Changing an antibody Fv against a PadR family regulator

Target, a bacterial PadR family transcriptional regulator: MYYPIPSPVIEFLVLGIVAEQDSYGYEISQTLKLLTPIKESTLYPILKKMELSAYLETYSEAHQGRQRKYYRRTTLGSQQFTYLEEEWLRYSAAILDMAKGRLKK

Starting Fv: VH: QVQLVQSGAEVKKPGASVKVSCKAFGYTRRNSGSHWVRQAPGQGLEWVGWIIPSDGYTNYAQKFQGRVTMTRDTSISTAYMELSRLRSDDTAVYYCARNLLLGFPLGIWGQGTMVTVSS VL: DIQMTQSPSSVSASVGDRVTIACRASESVYTVVNWYQQRPGKAPQLLIYANYNLQSGVPSRFSGSGSGTDFTLTINSLQPEDFATYYCQQSSNGQATFGGGTKLEIK

The two are predicted to dock like this:
Amino acid sequence: MYYPIPSPVIEFLVLGIVAEQDSYGYEISQTLKLLTPIKESTLYPILKKMELSAYLETYSEAHQGRQRKYYRRTTLGSQQFTYLEEEWLRYSAAILDMAKGRLKK
Amino acid sequence: QVQLVQSGAEVKKPGASVKVSCKAFGYTRRNSGSHWVRQAPGQGLEWVGWIIPSDGYTNYAQKFQGRVTMTRDTSISTAYMELSRLRSDDTAVYYCARNLLLGFPLGIWGQGTMVTVSS
Amino acid sequence: DIQMTQSPSSVSASVGDRVTIACRASESVYTVVNWYQQRPGKAPQLLIYANYNLQSGVPSRFSGSGSGTDFTLTINSLQPEDFATYYCQQSSNGQATFGGGTKLEIK
């Protein structure tokens, strides 16, 4: 990926990932790595912020003898996802329009 | 490839309620919203609202607040729209649709369900 | 709420003609528009998404343009299958709004 991916876009991607299936931090990081190199040390503070903002909720479940902290998207998280999706479409269209000389003033 | 199949036509009297179903076949994402759009005879398209199957989050057009309820049953990949206190101007074809991409582009549509409210 | 004003409400044209359909958002906010084609008795079909991206399977004679509040669908060299009704659509605050439609009829 040529352009760096800023934190709000990571939050948007996380909301999409966990809505398809509840997931835990390491698994989320591996999914994001399909698109961008991200360290757990960068991701985990973002997940914490999203939990504190009530976009995600958590529960513990044993998996292969380990306790894993699973993330689930809340109803408020679904509202936030919709907002971030609309903002991404505006953002990407505006960037292209300016670059192609389509915006006035 | 996703296909949406809706329940059959309904004839209702004013004051009644109607519940239309929309079953998805093929791969469906839980984060993909189920939208409802209606079209009165000879008229344009009117967005009614949507539901996200994963958590049941809903958003309704203001015109339908208080009369519409959208639900889903994820075990059978089915979304529902119920419209209450029907009146003759609710006569329309009701479509379900799913967004394919960001920003509500509705790329997948059901065949439509005619709801007739006879006065 | 953003209102979408679509014009003209109808247009008569011949096979081979170039047709332009306009859509205007009521607010001076930057937005994106999707375009749909609906043939008589059929469900709508997505034609163009996010202003100018052709949906898979849509012929290149269709194009979208515009920005800000003013958006245009252009059909170059009309074909018999293009005689249908066309709708623009945008979304804001988790809600969608369609334009009133433009019926394209054969002359």
């Amino acid at each position: 990926m040529y352009y760096p991916i800023p934190s709000p876009v990571i939050e948007f991607l996380v909301l999409g990932i966990v809505a398809e299936q509840d997931s835990y931090g390491y698994e989320i990081s591996q999914t994001l790595k399909l698109l961008t190199p991200i360290k757990e040390s960068t991701l985990y503070p973002i997940l914490k912020k999203m939990e504190l903002s009530a976009y995600l909720e958590t529960y513990s479940e044993a998996h292969q003898g380990r306790q894993r902290k699973y993330y689930r998207r809340t109803t408020l998280g679904s509202q936030q996802f919709t907002y971030l999706e609309e903002e991404w479409l505006r953002y990407s269209a505006a960037i292209l329009d300016m670059a192609k000389g389509r915006l006035k003033k | 490839q996703v296909q949406l199949v809706q329940s059959g036509a309904e004839v209702k009297k004013p004051g009644a309620s109607v519940k239309v179903s929309c079953k998805a076949f093929g791969y469906t994402r839980r984060n993909s919203g189920s939208h409802w759009v209606r079209q009165a005879p000879g008229q344009g398209l009117e967005w009614v609202g949507w539901i996200i199957p994963s958590d049941g989050y809903t958003n309704y057009a203001q015109k339908f607040q208080g009369r519409v309820t959208m639900t889903r049953d994820t075990s059978i990949s089915t979304a529902y729209m119920e419209l209450s206190r029907l009146r003759s101007d609710d006569t329309a074809v009701y479509y379900c649709a799913r967004n394919l991409l960001l920003g509500f582009p509705l790329g997948i549509w059901g065949q439509g369900t005619m709801v007739t409210v006879s006065s | 709420d953003i209102q979408m004003t679509q014009s003209p409400s109808s247009v008569s044209a011949s096979v081979g003609d170039r047709v332009t359909i306009a859509c205007r958002a009521s607010e001076s906010v930057y937005t994106v528009v999707n375009w749909y084609q609906q043939r008589p008795g059929k469900a709508p079909q997505l034609l163009i998404y996010a202003n100018y991206n052709l949906q898979s399977g849509v012929p290149s004679r269709f194009s979208g343009s515009g920005s800000g509040t003013d958006f245009t669908l252009t059909i170059n060299s009309l074909q018999p299958e293009d005689f249908a009704t066309y709708y623009c659509q945008q979304s804001s605050n988790g809600q969608a709004t369609f334009g009133g439609g433009t019926k394209l009829e054969i002359k």

The target site was mostly helical, taking in A19 and E20, a stretch from R73 to D97, and loop residues R102 and L103. Binder residues are labelled VH or VL and numbered sequentially along each chain. All structures and outcomes came from a model's prediction and assessment of each interface, and none was measured. The starting Fv, which had no reliably predicted position on the target, was the first lead.

1. Changing L to R at VH position 102 and G to L at VL position 94 underperformed the start in silico. Neither design was placed reliably, so contacts could not explain the result.

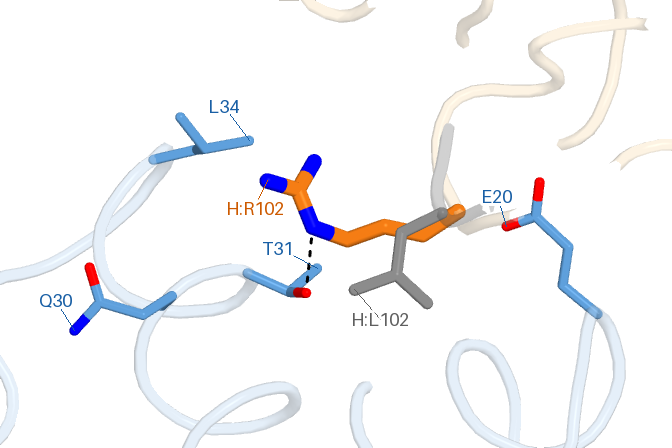
VH L to R at position 102 near target E20, Q30, T31 and L34, with the old binder overlaid on the new pose (old side chain gray, new orange, target blue). In every panel, a dashed line is a polar contact in that particular model; the text goes by what most predictions agree on, which may be fewer bonds.

2. With D to E at VH position 55 and Y to W at VH position 57, the Fv was expected to be a weaker binder. Both side chains grew while keeping their character, and the pose stayed uncertain.

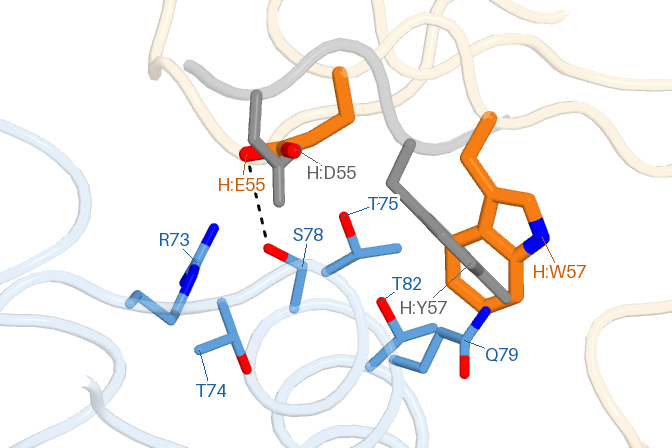
VH D to E at position 55 and Y to W at position 57, near target R73, T75, S78 and Q79.

3. G to V at VH position 103, paired with G to M at VL position 94, underperformed in silico. Two flexible loop glycines became hydrophobic residues, but no dependable interface appeared.

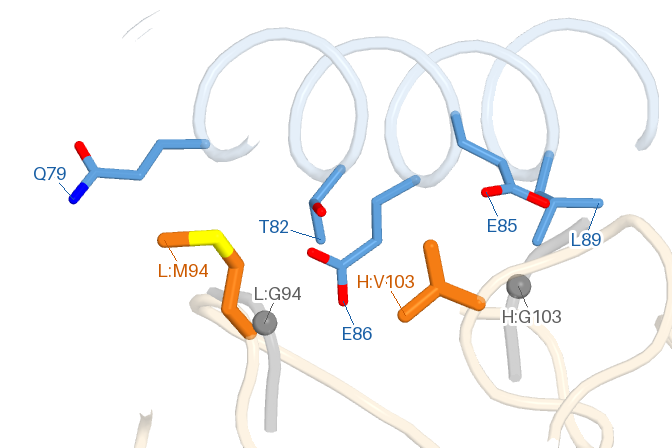
VH G to V at position 103 and VL G to M at position 94, near target T82, E85, E86 and L89.

4. Weaker binding was predicted for S to I at VH position 54 with D to K at VH position 55. Removing a hydroxyl and reversing a charge in CDR-H2 left the placement unresolved.

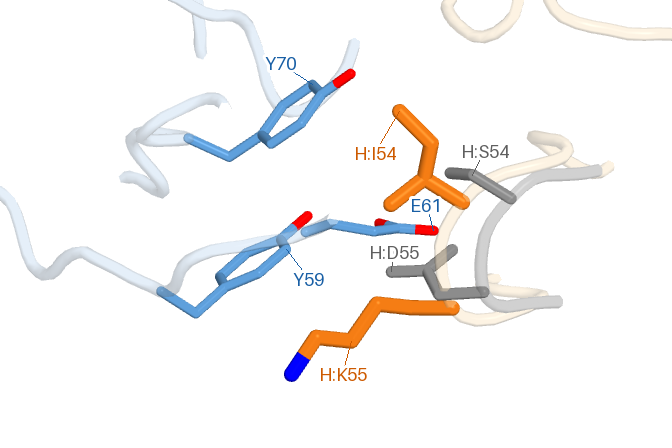
VH S to I at position 54 and D to K at position 55, old binder overlaid, near target Y59, E61 and Y70.

5. This round changed N to L at VH position 31 and N to P at VL position 51, and it underperformed in silico. Two polar amides were lost, with no trustworthy contacts to show whether either mattered.

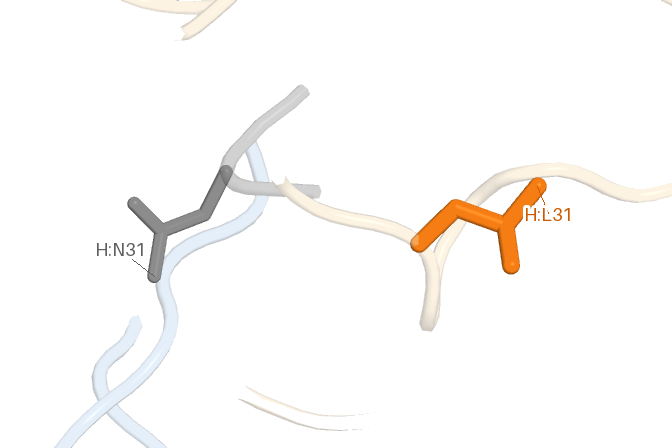
VH N to L at position 31, old binder overlaid, with no target residue close enough to draw.

6. S to Y at VH position 54 and V to T at VL position 32 were expected to give a weaker binder. The pose was again too uncertain to interpret.

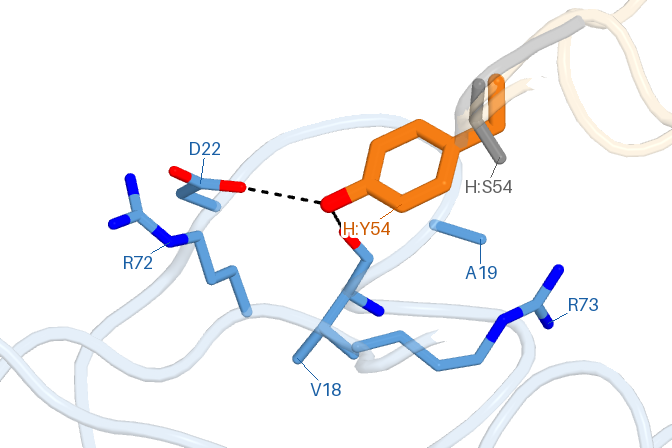
VH S to Y at position 54, near target A19, D22 and R73.

7. Combining L to K at VH position 102 with G to E at VL position 94 underperformed in silico. The added charges did not settle the pose, and the start remained the current lead.

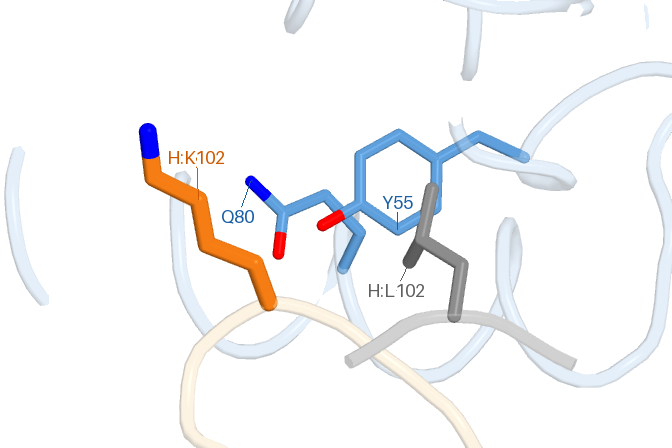
VH L to K at position 102, old binder overlaid, near target Y55 and Q80.

8. G to R at VH position 33 with L to F at VH position 102 outperformed the start by a wide margin in silico and became the current lead. A credible pose emerged, in which VH R33 lay against target T82 and formed salt bridges with target E85 and E86. VH F102 only grazed target E85. The charge pairing plausibly anchored the Fv, although neither change was tested alone.

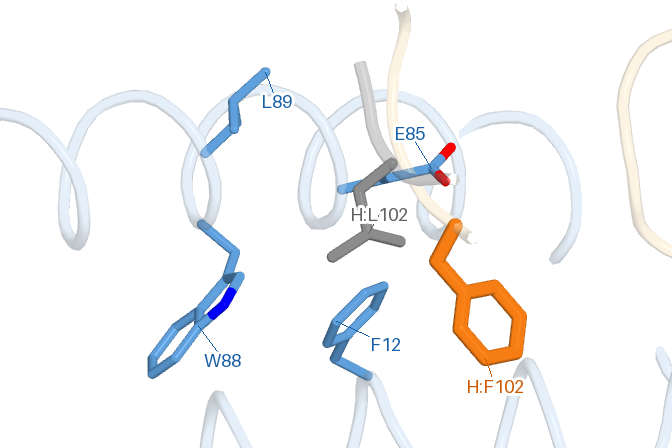
VH L to F at position 102, near target F12, E85, W88 and L89.

9. Y to H at VH position 57 and Y to D at VL position 52 underperformed the current lead in silico. VH Y57 had rested on target T75, S78 and Q79, whereas the smaller histidine only brushed that helix. VL D52 gained a salt bridge to target R102, but lost the tyrosine's packing there and its hydrogen bond to target D97. The new charge pair apparently could not repay the lost contacts.

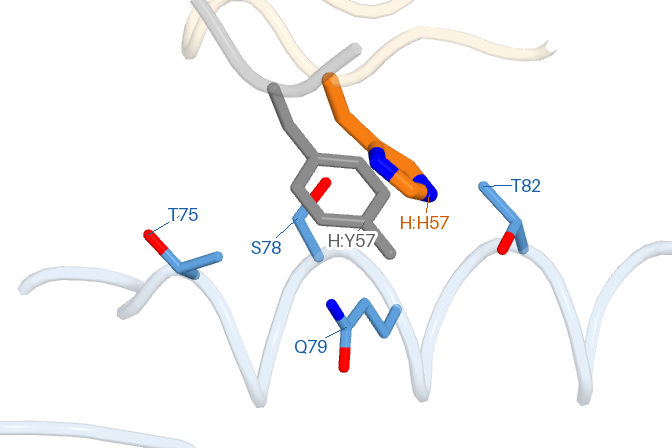
VH Y to H at position 57, near target T75, S78, Q79 and T82.

10. Changing F to Y at VH position 104 and Q to H at VL position 95 left predicted binding about level, and neither was kept. VH Y104 still met target L89 but lost the packing on target E85 and E86, while VL H95 lost a faint contact with target E86. Gains elsewhere, including VL Y30 against target R90, may have compensated.

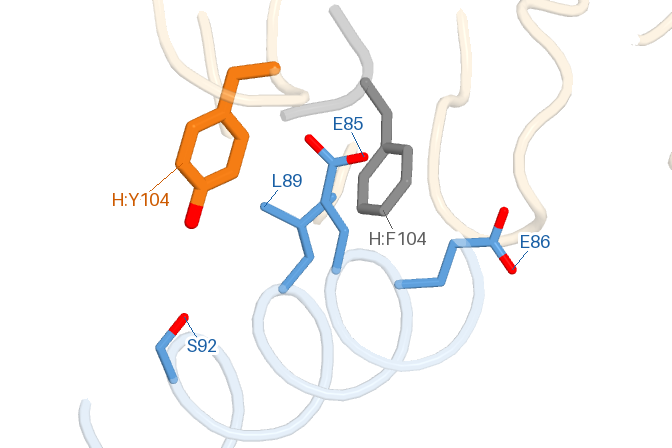
VH F to Y at position 104, near target E85, E86, L89 and S92.

11. S to T at VH position 54 with Y to F at VL position 52 roughly matched the current lead in silico and was not carried forward. Where serine had hardly reached target A19, VH T54 packed against it and hydrogen-bonded to its backbone. VL F52 stayed against target R102 but lacked the hydroxyl that had bonded to target D97. VH D55 also lost its salt bridge to target R73, so gains and losses seemed to cancel.

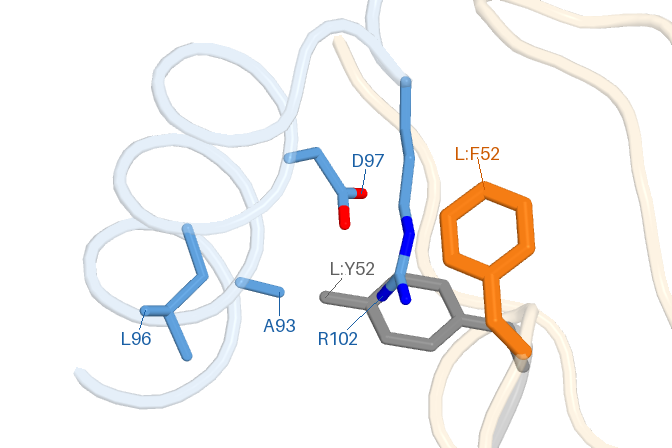
VL Y to F at position 52, near target A93, L96, D97 and R102.

12. A far weaker binder was expected from I to Q at VH position 52 with G to V at VH position 103. VH I52 had lightly touched target R73 and T82, and the VH G103 backbone had hydrogen-bonded to target E85. The variant had no reliable pose. Valine branches close to the backbone and may have strained the loop, but the glutamine could also have been responsible.

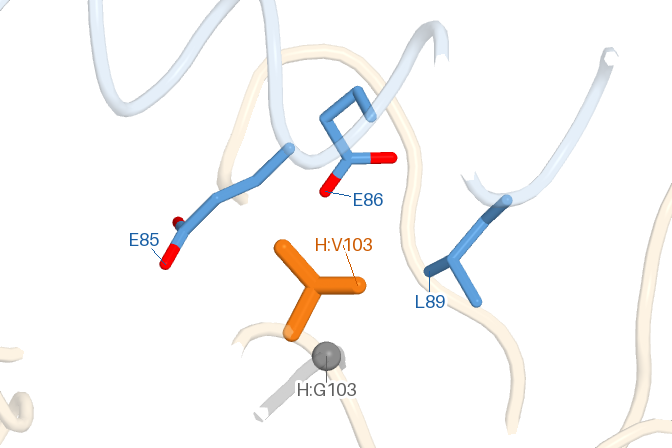
VH G to V at position 103, near target E85, E86 and L89.

13. N to K at VH position 31 and R to M at VH position 33 underperformed severely in silico, leaving no credible pose. VH N31 had packed against target A19 and F81 and hydrogen-bonded to target R73, with a backbone bond to target E20. Uncharged methionine could not reproduce the VH R33 salt bridges. Either loss might have unseated the Fv.

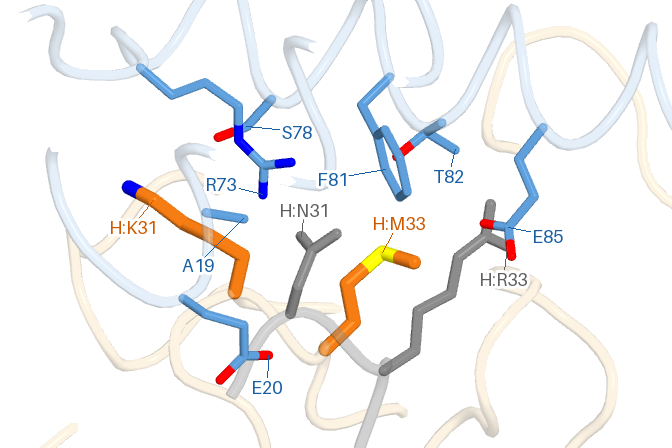
VH N to K at position 31 and R to M at position 33, near target A19, E20, R73, F81, T82 and E85.

14. With S to F at VL position 91 and S to R at VL position 92, the Fv was expected to be a stronger binder and became the current lead. VL F91 traded a backbone hydrogen bond to target R90 for packing on target T82 and E86, and VH R33 gained a hydrogen bond to target T82. VL R92 replaced a marginal contact with a positive charge near target R90. That would normally repel, so the gain may have come despite it.

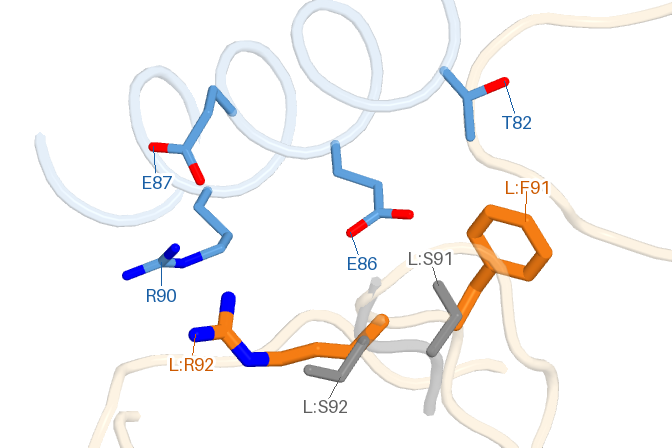
VL S to F at position 91 and S to R at position 92, near target T82, E86, E87 and R90.

15. R to N at VH position 33, together with N to Y at VL position 93, greatly underperformed in silico, and the pose became uncertain. VH R33 had held target T82 and E85, and the VL N93 backbone had bonded to target E86. Short, neutral asparagine cannot form a salt bridge. As in round 13, this suggested a need for the arginine, though a second change again clouded the test.

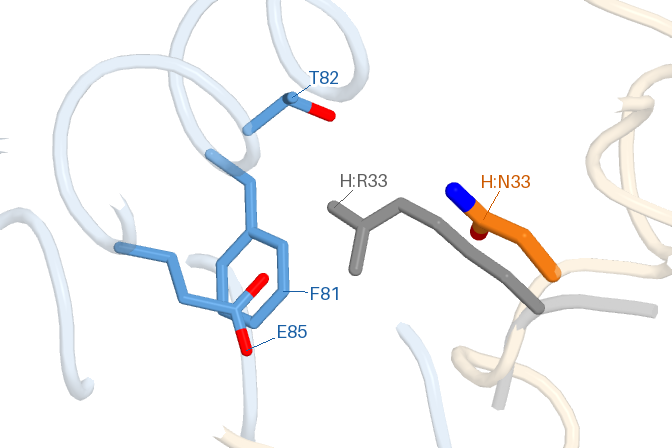
VH R to N at position 33, near target F81, T82 and E85.

16. S to N at VH position 54 and G to F at VH position 103 outperformed the current lead in silico, and both were kept. VH N54 turned a glancing contact with target A19 into packing. VH F103 lay against target W88 and L89, where glycine had only skimmed the helix. Covering this hydrophobic patch probably helped, and the ring's fit argued against bulk alone explaining the valine results.

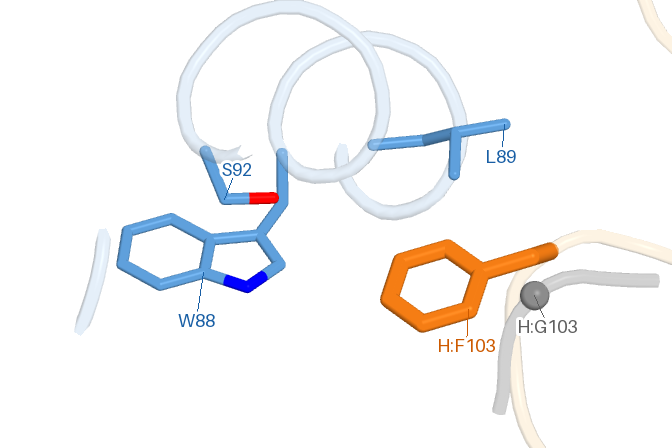
VH G to F at position 103, near target W88, L89 and S92.

17. Changing F to Y at VH position 103 and F to T at VL position 91 was expected to weaken binding. VH Y103 kept target L89 but lost target W88, perhaps because its hydroxyl suited the patch poorly. VL position 91 only grazed target E86 before and after, so its part was unclear.

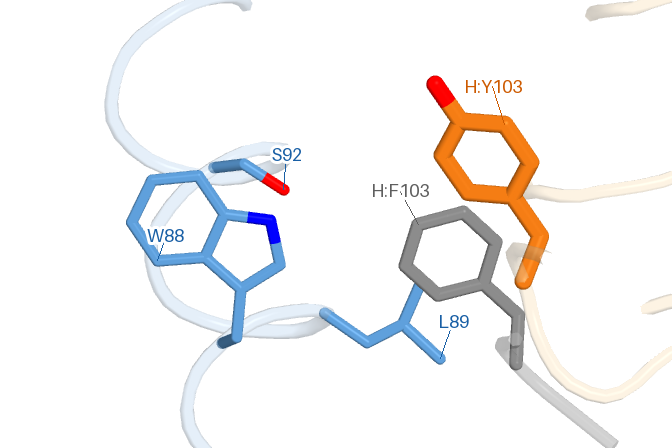
VH F to Y at position 103, near target W88, L89 and S92.

The best design came from round 16 and far outperformed the start in silico, with a moderately confident predicted interface. It carried VH R33, N54, F102 and F103, and VL F91 and R92.

Final Fv: VH: QVQLVQSGAEVKKPGASVKVSCKAFGYTRRNSRSHWVRQAPGQGLEWVGWIIPNDGYTNYAQKFQGRVTMTRDTSISTAYMELSRLRSDDTAVYYCARNLLFFFPLGIWGQGTMVTVSS VL: DIQMTQSPSSVSASVGDRVTIACRASESVYTVVNWYQQRPGKAPQLLIYANYNLQSGVPSRFSGSGSGTDFTLTINSLQPEDFATYYCQQFRNGQATFGGGTKLEIK

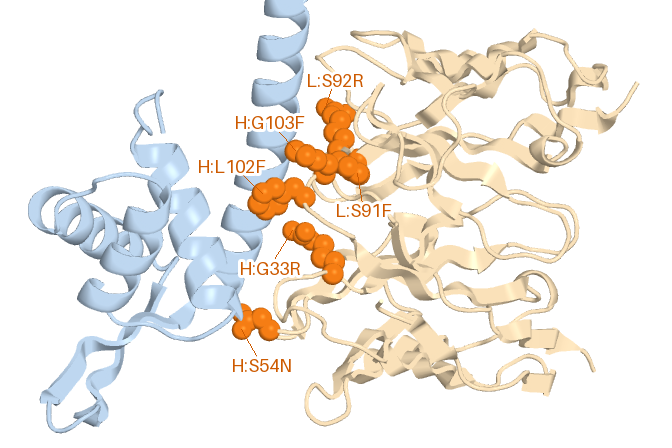
The final complex, with the target pale blue, the binder pale orange and side chains that differ from the start as orange spheres.

Against this target, the predictions favored a long, positive side chain at VH position 33 to reach target E85 and T82, and a nonpolar ring at VH position 103 to cover target W88 and L89, with VH F102 against target E85. Small amides at VH positions 31 and 54 suited the surface around target A19. Tyrosines held both ends of the helix: VH Y57 on target T75, S78 and Q79, and VL Y30 and Y52 hydrogen-bonded to target D97. Because changes came in pairs, these individual preferences remain inferences. The predictions disfavored designs that replaced VH R33 or N31, shrank VH Y57 and VL Y52, or put valine or tyrosine at VH position 103.